# An antibody Fv against a Clostridium DUF1292 domain-containing protein

The antibody covers a surface of strands and loops on its target, a DUF1292 domain-containing protein from Clostridium. Isoleucines and aromatic side chains lie there among lysines and acidic residues.

Target sequence: MGDYKIIQIIPNTKEIYSEYISEENGDFTLPIVCFALVEYDDGSRKVIPMDIDVDGTVGPKGSDFIGITNYKIGKL

Starting Fv: VH: EVQLQESGAELMKPGASVKISCKATGYTYEQNPIEWIKQRPGHSLEWIGEIDIDKGDAYYNEKVKGKVTFTADASSNTAYMQLSSLTSEDSAVYYCARYLSLSAYWGQGTTLTVSS VL: DIELTQSPATLSVTPGDSVSLSCRASQSSDWPVHWYQQKSHESPRLLIKYYSMLDSGIPSRFSGSGSGTDFTLSINSVETEDFGVYFCQQNSLNGWTFGGGTKLDIK

Structure prediction before any mutation:
Amino acid sequence: MGDYKIIQIIPNTKEIYSEYISEENGDFTLPIVCFALVEYDDGSRKVIPMDIDVDGTVGPKGSDFIGITNYKIGKL
Amino acid sequence: EVQLQESGAELMKPGASVKISCKATGYTYEQNPIEWIKQRPGHSLEWIGEIDIDKGDAYYNEKVKGKVTFTADASSNTAYMQLSSLTSEDSAVYYCARYLSLSAYWGQGTTLTVSS
Amino acid sequence: DIELTQSPATLSVTPGDSVSLSCRASQSSDWPVHWYQQKSHESPRLLIKYYSMLDSGIPSRFSGSGSGTDFTLSINSVETEDFGVYFCQQNSLNGWTFGGGTKLDIK
């Protein structure tokens, strides 16, 4: 989903993570740093979690996202 | 080789207290918390809470407020659950479990019977 | 709090039948749904993780599907060792929630 604008940011204070599983990168997690209220082109709105990649890039859930977890998975 | 071994069955009287243990063995890099789950006869599984064995941090289901206390001994890799002021509603099988490496490992269960 | 409602409560089948077990969450979320099997006098066993992934060693006759609030565990050609109780489970910030279970009985 690339067709949205951010209306509001709410920081995350809980220990929760985006979890990703793929054949290439295995099983890993990224910290959820905030939630964003977004508005799509059709005027609809959602609250979506935003995670931070190892390079510091903050964004919505990427490819191979499988869900939210409260378990941190090891670093690779 | 990851294993969770629980203490043996308990027969208790109302008003007493009991302490159930869960010893974790087998090596893993992941040290996720020990989860405690209650199952009364003919009922579903009910999550009681969790404890981090290394840090000692415990988190409880609000429904068990004042009934349950978790402790841990990091040197023996053992978690403990104490139930106080026992009633017949506490008669159940109590499991410990741990989520590791995208799987779940369960103890064999401890049967607690509370009778007059 | 999230509630998970399983149906039917009991399902009686003959070995060789194919069946589907329903789990309905009270609200949609990004927290995954998992499925456990519990045979008589045994601990629960993880079957399906993250909606549809088989846990290691689980036969391919088991499958999971669903999204939003509606999730399904399917067993293609039930075998005698499959009888028992099946639970769906979901995490949240408030810990683990289990469904009420579906008992799979021999007809």

All structures and binding outcomes here are computed predictions, not assay results. Numbering runs sequentially along each chain, without an antibody scheme. Antibody residues are labelled heavy or light, and all others belong to the target.

At the start, heavy Asn32, Pro33, Glu35 and Tyr99 join light Trp96 around target Tyr71, while light CDR-L1 lies along target Phe65 to Asn70. Each step is compared with the current lead, the best design so far.

## 1. Light D30V

Light Asp30, in CDR-L1, forms a salt bridge with Lys61, rests against Phe65 and Ile68, and shares a backbone hydrogen bond with Ile68. Valine is predicted to destabilize the complex greatly.

No reliable binding geometry emerges. Valine probably gives up the charge pair without reaching far enough to replace it with packing.

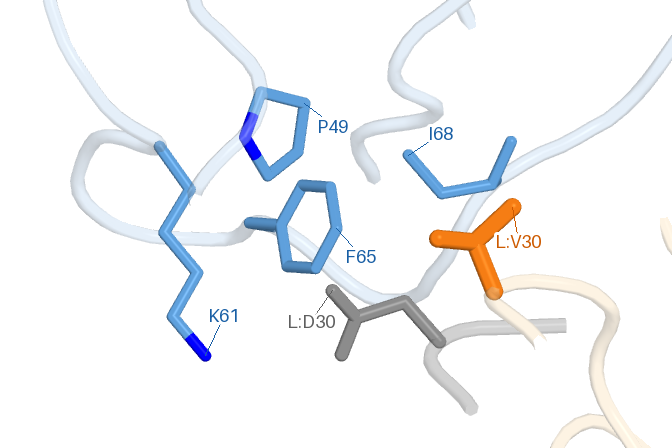
Light D30V beside target Lys61, Phe65 and Ile68, with the old side chain gray, the new one orange and target residues blue. These views use one predicted model apiece and draw its polar contacts as dashes; the text goes by what most predictions agree on, which may be fewer bonds.

## 2. Heavy P33V and light D30A/Y50F

Alongside light Asp30, this step changes heavy Pro33, which touches Tyr71, and light Tyr50 in CDR-L2, which hydrogen-bonds to Glu19 and contacts Ile21 and Ile66. The prediction is strong destabilization.

The antibody cannot be placed with confidence. Removing both a carboxylate and a hydroxyl may cost polar anchors, but no mutation is isolated.

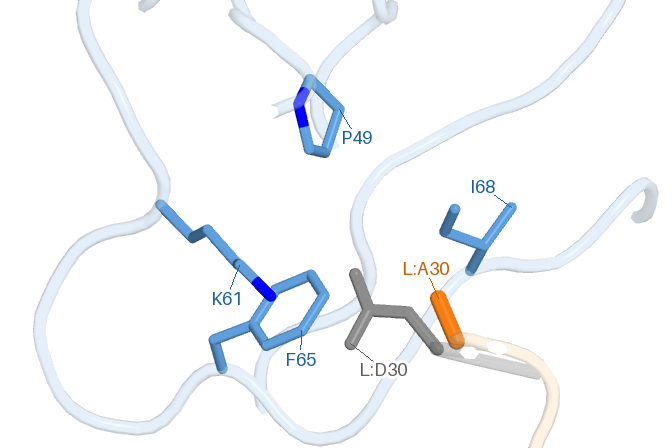
Light D30A, laid onto the earlier design's pose, near target Lys61, Phe65 and Ile68.

## 3. Heavy P33I

Heavy Pro33, in CDR-H1, lies against Tyr71. Isoleucine leaves predicted stability essentially unchanged and is not kept.

It also touches Tyr71. Heavy Gln31 gains a hydrogen bond to the Lys72 backbone while heavy Asn32 leaves Tyr71, perhaps an even trade.

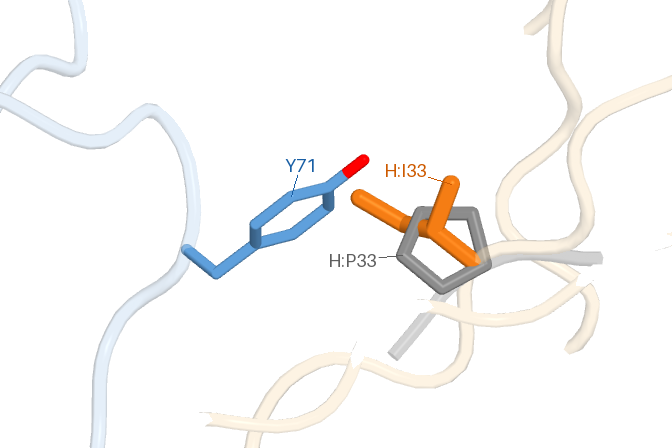
Heavy P33I beside target Tyr71.

## 4. Light D30W

A large aromatic replaces light Asp30, the partner of Lys61. This mutation is predicted to stabilize the complex and enters the current lead.

Tryptophan retains the Phe65 and Ile68 contacts, including the backbone bond. It also packs against Lys46, Ile48, Pro49 and Lys61, and hydrogen-bonds to the Val47 backbone. A broad ring bearing an NH donor apparently more than repays the lost salt bridge.

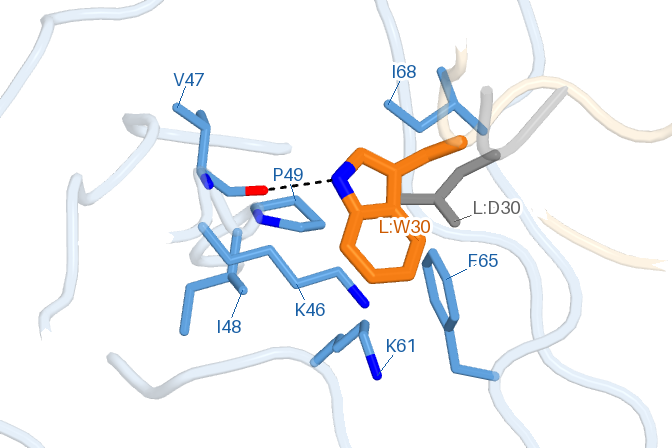
Light D30W among target Lys46, Val47, Ile48, Pro49 and Lys61.

## 5. Light Y51H

Light Tyr51, in CDR-L2, only grazes Ile66. Histidine is predicted to destabilize the complex.

It makes no lasting target contact, and neighbouring light Tyr50 loses Ile21. The larger ring may help position its neighbour.

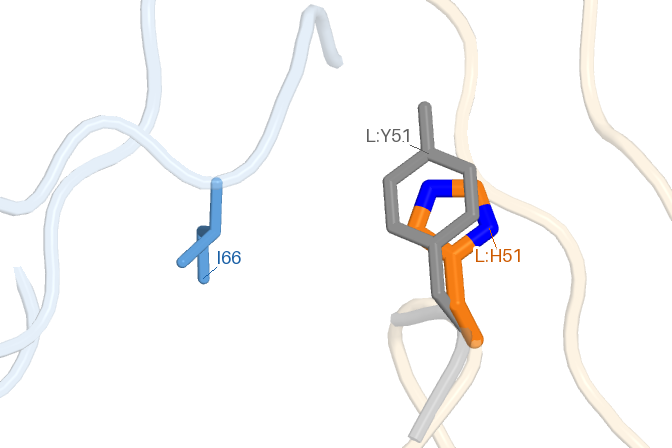
Light Y51H near target Ile66.

## 6. Heavy Y29F/Y99R and light N91D/L93V

Heavy Tyr29 touches Lys75, and heavy Tyr99, in CDR-H3, touches Tyr71. In CDR-L3, light Asn91 hydrogen-bonds to Asn70 and light Leu93 meets Lys14. Together the mutations are predicted to stabilize the complex, and all are carried forward.

Heavy Arg99 and light Val93 keep the same partners. Heavy Phe29 has no persistent contact, light Asp91 only brushes Asn70 and Tyr71, and light Tyr50 loses Ile21. These contacts do not explain the gain.

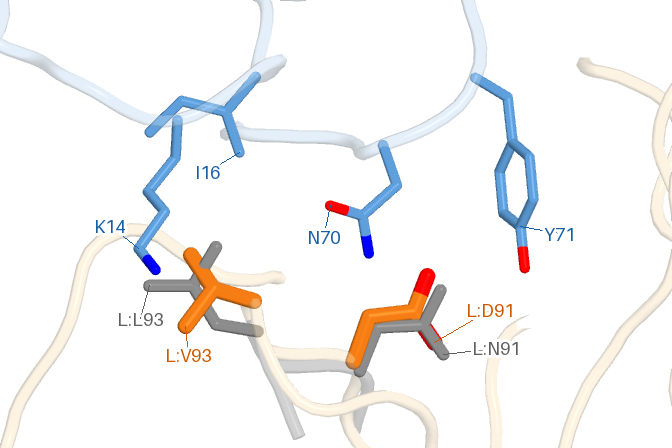
Light N91D/L93V with target Lys14, Ile16, Asn70 and Tyr71.

## 7. Heavy L102G

In the current lead, heavy Leu102 of CDR-H3 rests on Asp27. A large destabilization is predicted for glycine.

The position disengages, and heavy Pro33, Glu35 and Arg99 lose their interactions with Tyr71, although heavy Leu100 reaches it and light Tyr50 regains Ile21. With these neighbours, glycine's flexibility may unsettle the loop around Tyr71.

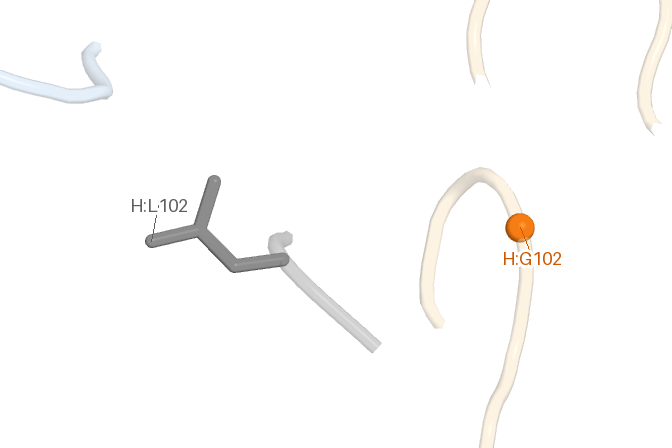
Heavy L102G, with the old binder laid onto the new pose and no target residue near enough to draw.

## 8. Heavy E35D/R99F/L102M and light Y50F

Heavy Glu35 hydrogen-bonds to Tyr71, heavy Arg99 lies against that ring, heavy Leu102 meets Asp27, and light Tyr50 bonds to Glu19. This set is predicted to destabilize the complex severely.

The model settles on no trustworthy arrangement. Shortening the acid and deleting the hydroxyl could disrupt hydrogen bonds from both chains.

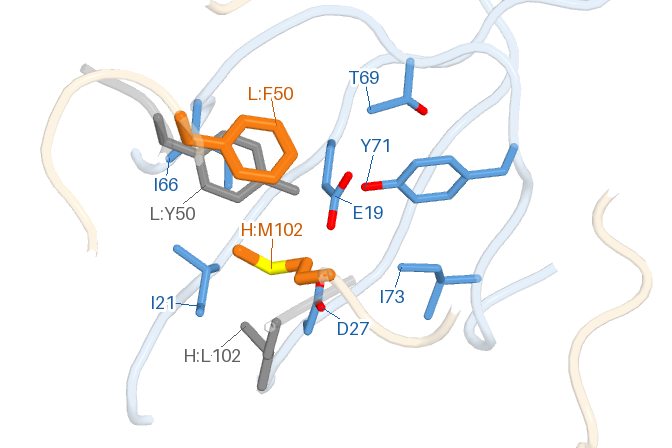
Heavy L102M and light Y50F with target Glu19, Ile21, Asp27 and Ile66.

## 9. Heavy N32R and light W30Y/Y50N/S92D

Heavy Asn32 touches Tyr71, light Trp30 covers the patch around Pro49, light Tyr50 contacts Glu19 and Ile66, and the light Ser92 backbone bonds to Asn70. The complex is predicted to be much less stable.

Its geometry is too uncertain to assign contacts. Shrinking two interface aromatics is one plausible cause.

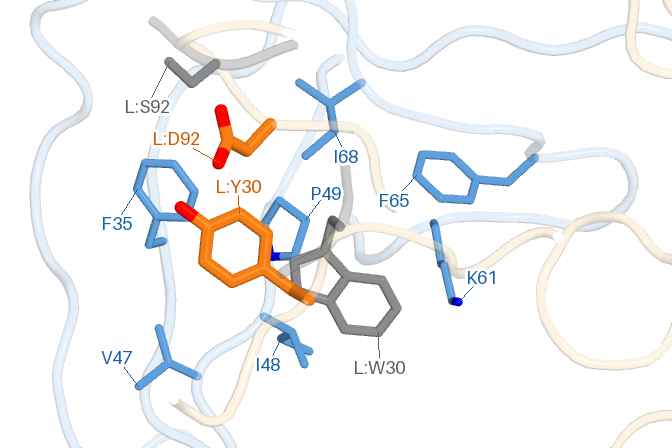
Light W30Y/S92D with target Val47, Pro49, Phe65 and Ile68.

## 10. Light W30E

Light Trp30 reaches from Phe65 and Ile68 to the Lys46 to Pro49 strand. Glutamate is predicted to destabilize the complex.

It restores the Lys61 salt bridge and keeps Phe65 and Ile68, but loses the strand. As in step 4, coverage seems worth more than charge pairing.

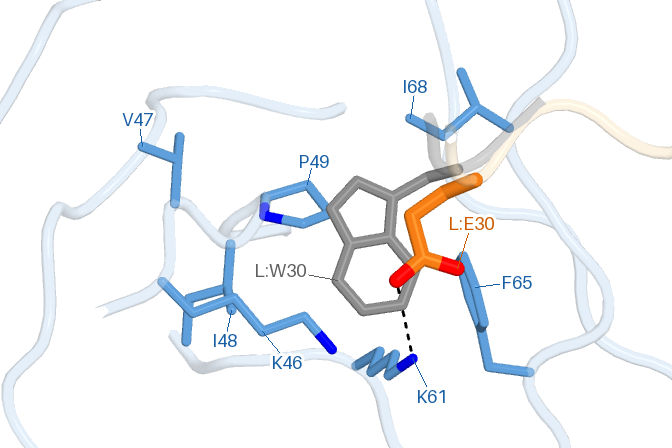
Light W30E with target Val47, Pro49, Lys61 and Ile68.

## 11. Heavy N32L/R99K/S101Y

Heavy Asn32 and Arg99 contact Tyr71, while heavy Ser101 hydrogen-bonds to Asp27 and touches Ile73. Strong destabilization is predicted.

The replacements preserve that packing, and new links include heavy Lys99 to Asn70 and heavy Lys55 to Glu15. However, heavy Tyr101 lacks the Asp27 hydrogen bond, and heavy Glu35 and light Trp96 lose theirs to Tyr71. These losses likely outweigh the additions.

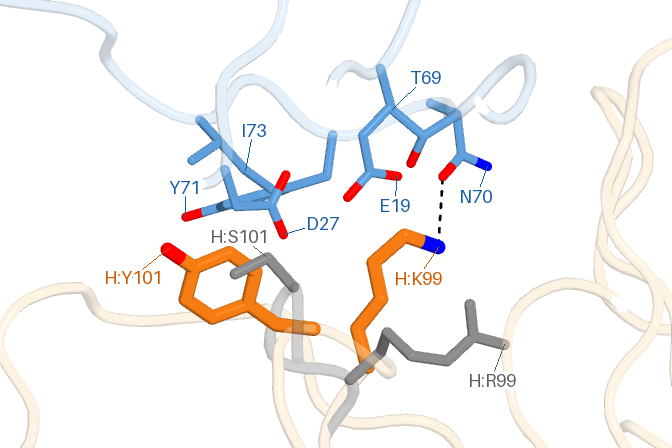
Heavy R99K/S101Y with target Asp27, Asn70, Tyr71 and Ile73.

## 12. Heavy S101Y and light W30I/V93I

Heavy Ser101 bonds to Asp27, light Trp30 bonds to the Val47 backbone, and light Val93 touches Lys14. These mutations are predicted to destabilize the complex sharply.

No dependable pose results. Isoleucine lacks the indole's reach and donor, and tyrosine may crowd CDR-H3, but their effects cannot be separated.

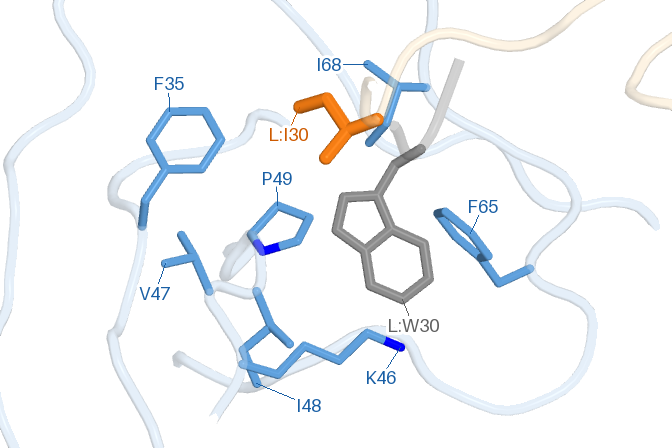
Light W30I with target Val47, Ile48, Pro49 and Phe65.

## 13. Heavy P33I/L102G/S103N

Heavy Pro33 contacts Tyr71 and heavy Leu102 contacts Asp27, whereas heavy Ser103 has no regular target partner. The combination is predicted to stabilize the complex and becomes the current lead.

Heavy Ile33 and Asn103 make no sustained contact, and heavy Gly102 skims Glu19, Asp27 and Ile73. Heavy Gln31 replaces heavy Asn32 against Tyr71 and bonds to the Lys72 backbone, while light Tyr50 recovers Ile21.

In earlier leads, heavy P33I alone is neutral and heavy L102G alone very unfavourable. The benefit therefore probably depends on context, perhaps through loop shape, and heavy S103N is never tested alone.

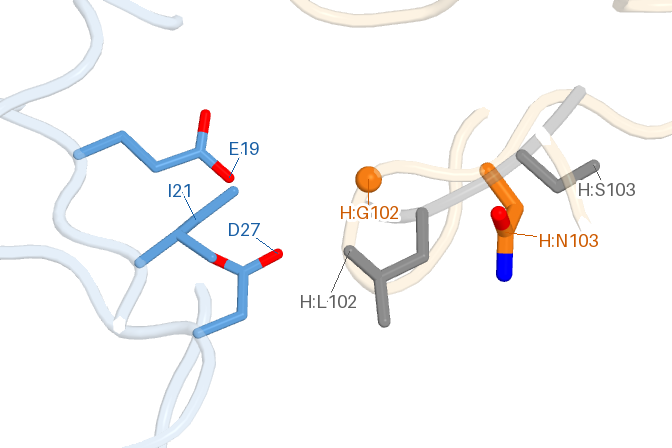
Heavy L102G/S103N with target Glu19, Ile21 and Asp27.

## 14. Heavy F29Y/E35F and light D91L/V93A

Heavy Phe29 has no consistent contact, heavy Glu35 bonds to Tyr71, light Asp91 brushes Asn70 and Tyr71, and light Val93 meets Lys14. The predicted result is a heavily destabilized complex.

Heavy Phe35 and light Leu91 pack against Tyr71, which now bonds to heavy Glu50. Tyr71 loses its bonds to heavy position 35 and light Trp96, and its packing with heavy Gln31 and Arg99. More hydrophobic surroundings seem to suit its hydroxyl poorly.

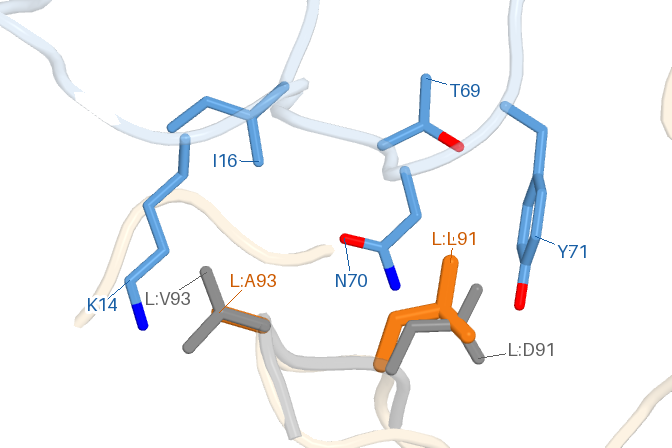
Light D91L/V93A with target Lys14, Thr69, Asn70 and Tyr71.

## 15. Heavy R99Y and light W30E/V93L

Heavy Arg99 sits against Tyr71, light Trp30 against the Pro49 patch, and light Val93 against Lys14. Changing them is predicted to destabilize the complex greatly.

Heavy Tyr99 keeps Tyr71, light Leu93 adds Ile16, and light Glu30 forms salt bridges with Lys46 and Lys61. Lost indole packing probably contributes, as in step 10, but the contacts leave the larger drop unexplained.

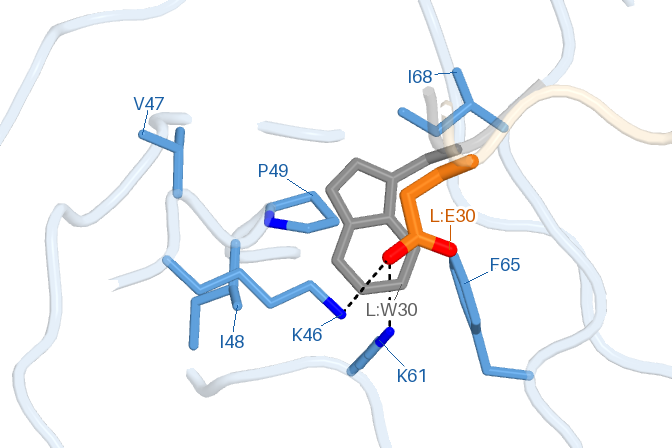
Light W30E with target Lys46, Lys61, Phe65 and Ile68.

## 16. Light W30L

Light Trp30 packs from Lys46 across to Ile68 and bonds to the Val47 backbone. With leucine, the complex is predicted to be destabilized.

Leucine holds Pro49, Phe65 and Ile68 but loses Lys46, Val47, Ile48 and Lys61. Heavy Gln31 also loses its Lys72 bond. Hydrophobicity alone appears unable to match the indole.

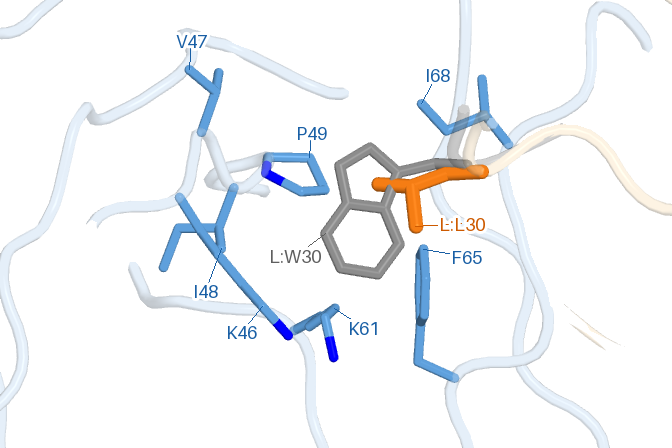
Light W30L with target Val47, Pro49, Phe65 and Ile68.

## The final lead and what the target favors

The best design comes from step 13 and carries heavy Y29F/P33I/Y99R/L102G/S103N and light D30W/N91D/L93V. Its interface is confidently modelled, and its complex is predicted to be far more stable than the starting one.

Final Fv: VH: EVQLQESGAELMKPGASVKISCKATGYTFEQNIIEWIKQRPGHSLEWIGEIDIDKGDAYYNEKVKGKVTFTADASSNTAYMQLSSLTSEDSAVYYCARRLSGNAYWGQGTTLTVSS VL: DIELTQSPATLSVTPGDSVSLSCRASQSSWWPVHWYQQKSHESPRLLIKYYSMLDSGIPSRFSGSGSGTDFTLSINSVETEDFGVYFCQQDSVNGWTFGGGTKLDIK

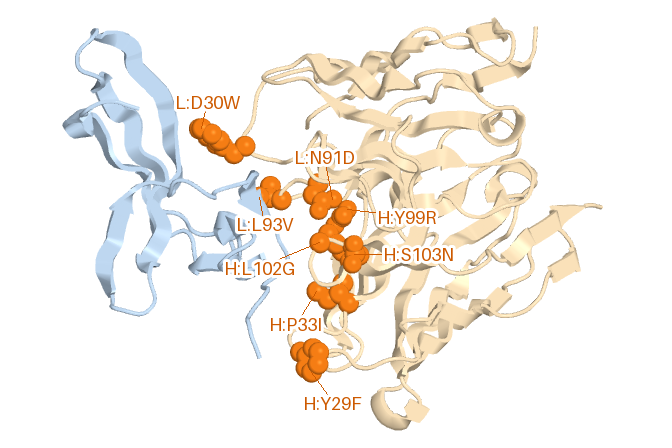
The final complex, with the target pale blue, the binder pale orange and side chains that differ from the start as orange spheres.

The predictions most clearly favor tryptophan at light 30, where it covers the Pro49 patch and donates a hydrogen bond to the Val47 backbone. Acidic and aliphatic alternatives fare worse.

They also favor polar partners for target Tyr71, namely heavy Glu35 and light Trp96, with heavy Gln31 and Arg99 packed alongside. Every modelled pose that loses the heavy Glu35 bond is strongly disfavored.

Light Trp31 supplies aromatic packing on Ile16 and Ile68, light Tyr50 offers a ring to Ile21 and Ile66 and a hydroxyl to Glu19, and small, polar serine appears to suit heavy 101. Replacing either of the last two looks risky, although the evidence comes only from combined mutations. Glycine at heavy 102 is favored only together with heavy P33I/S103N, so these loop mutations are best carried as a set.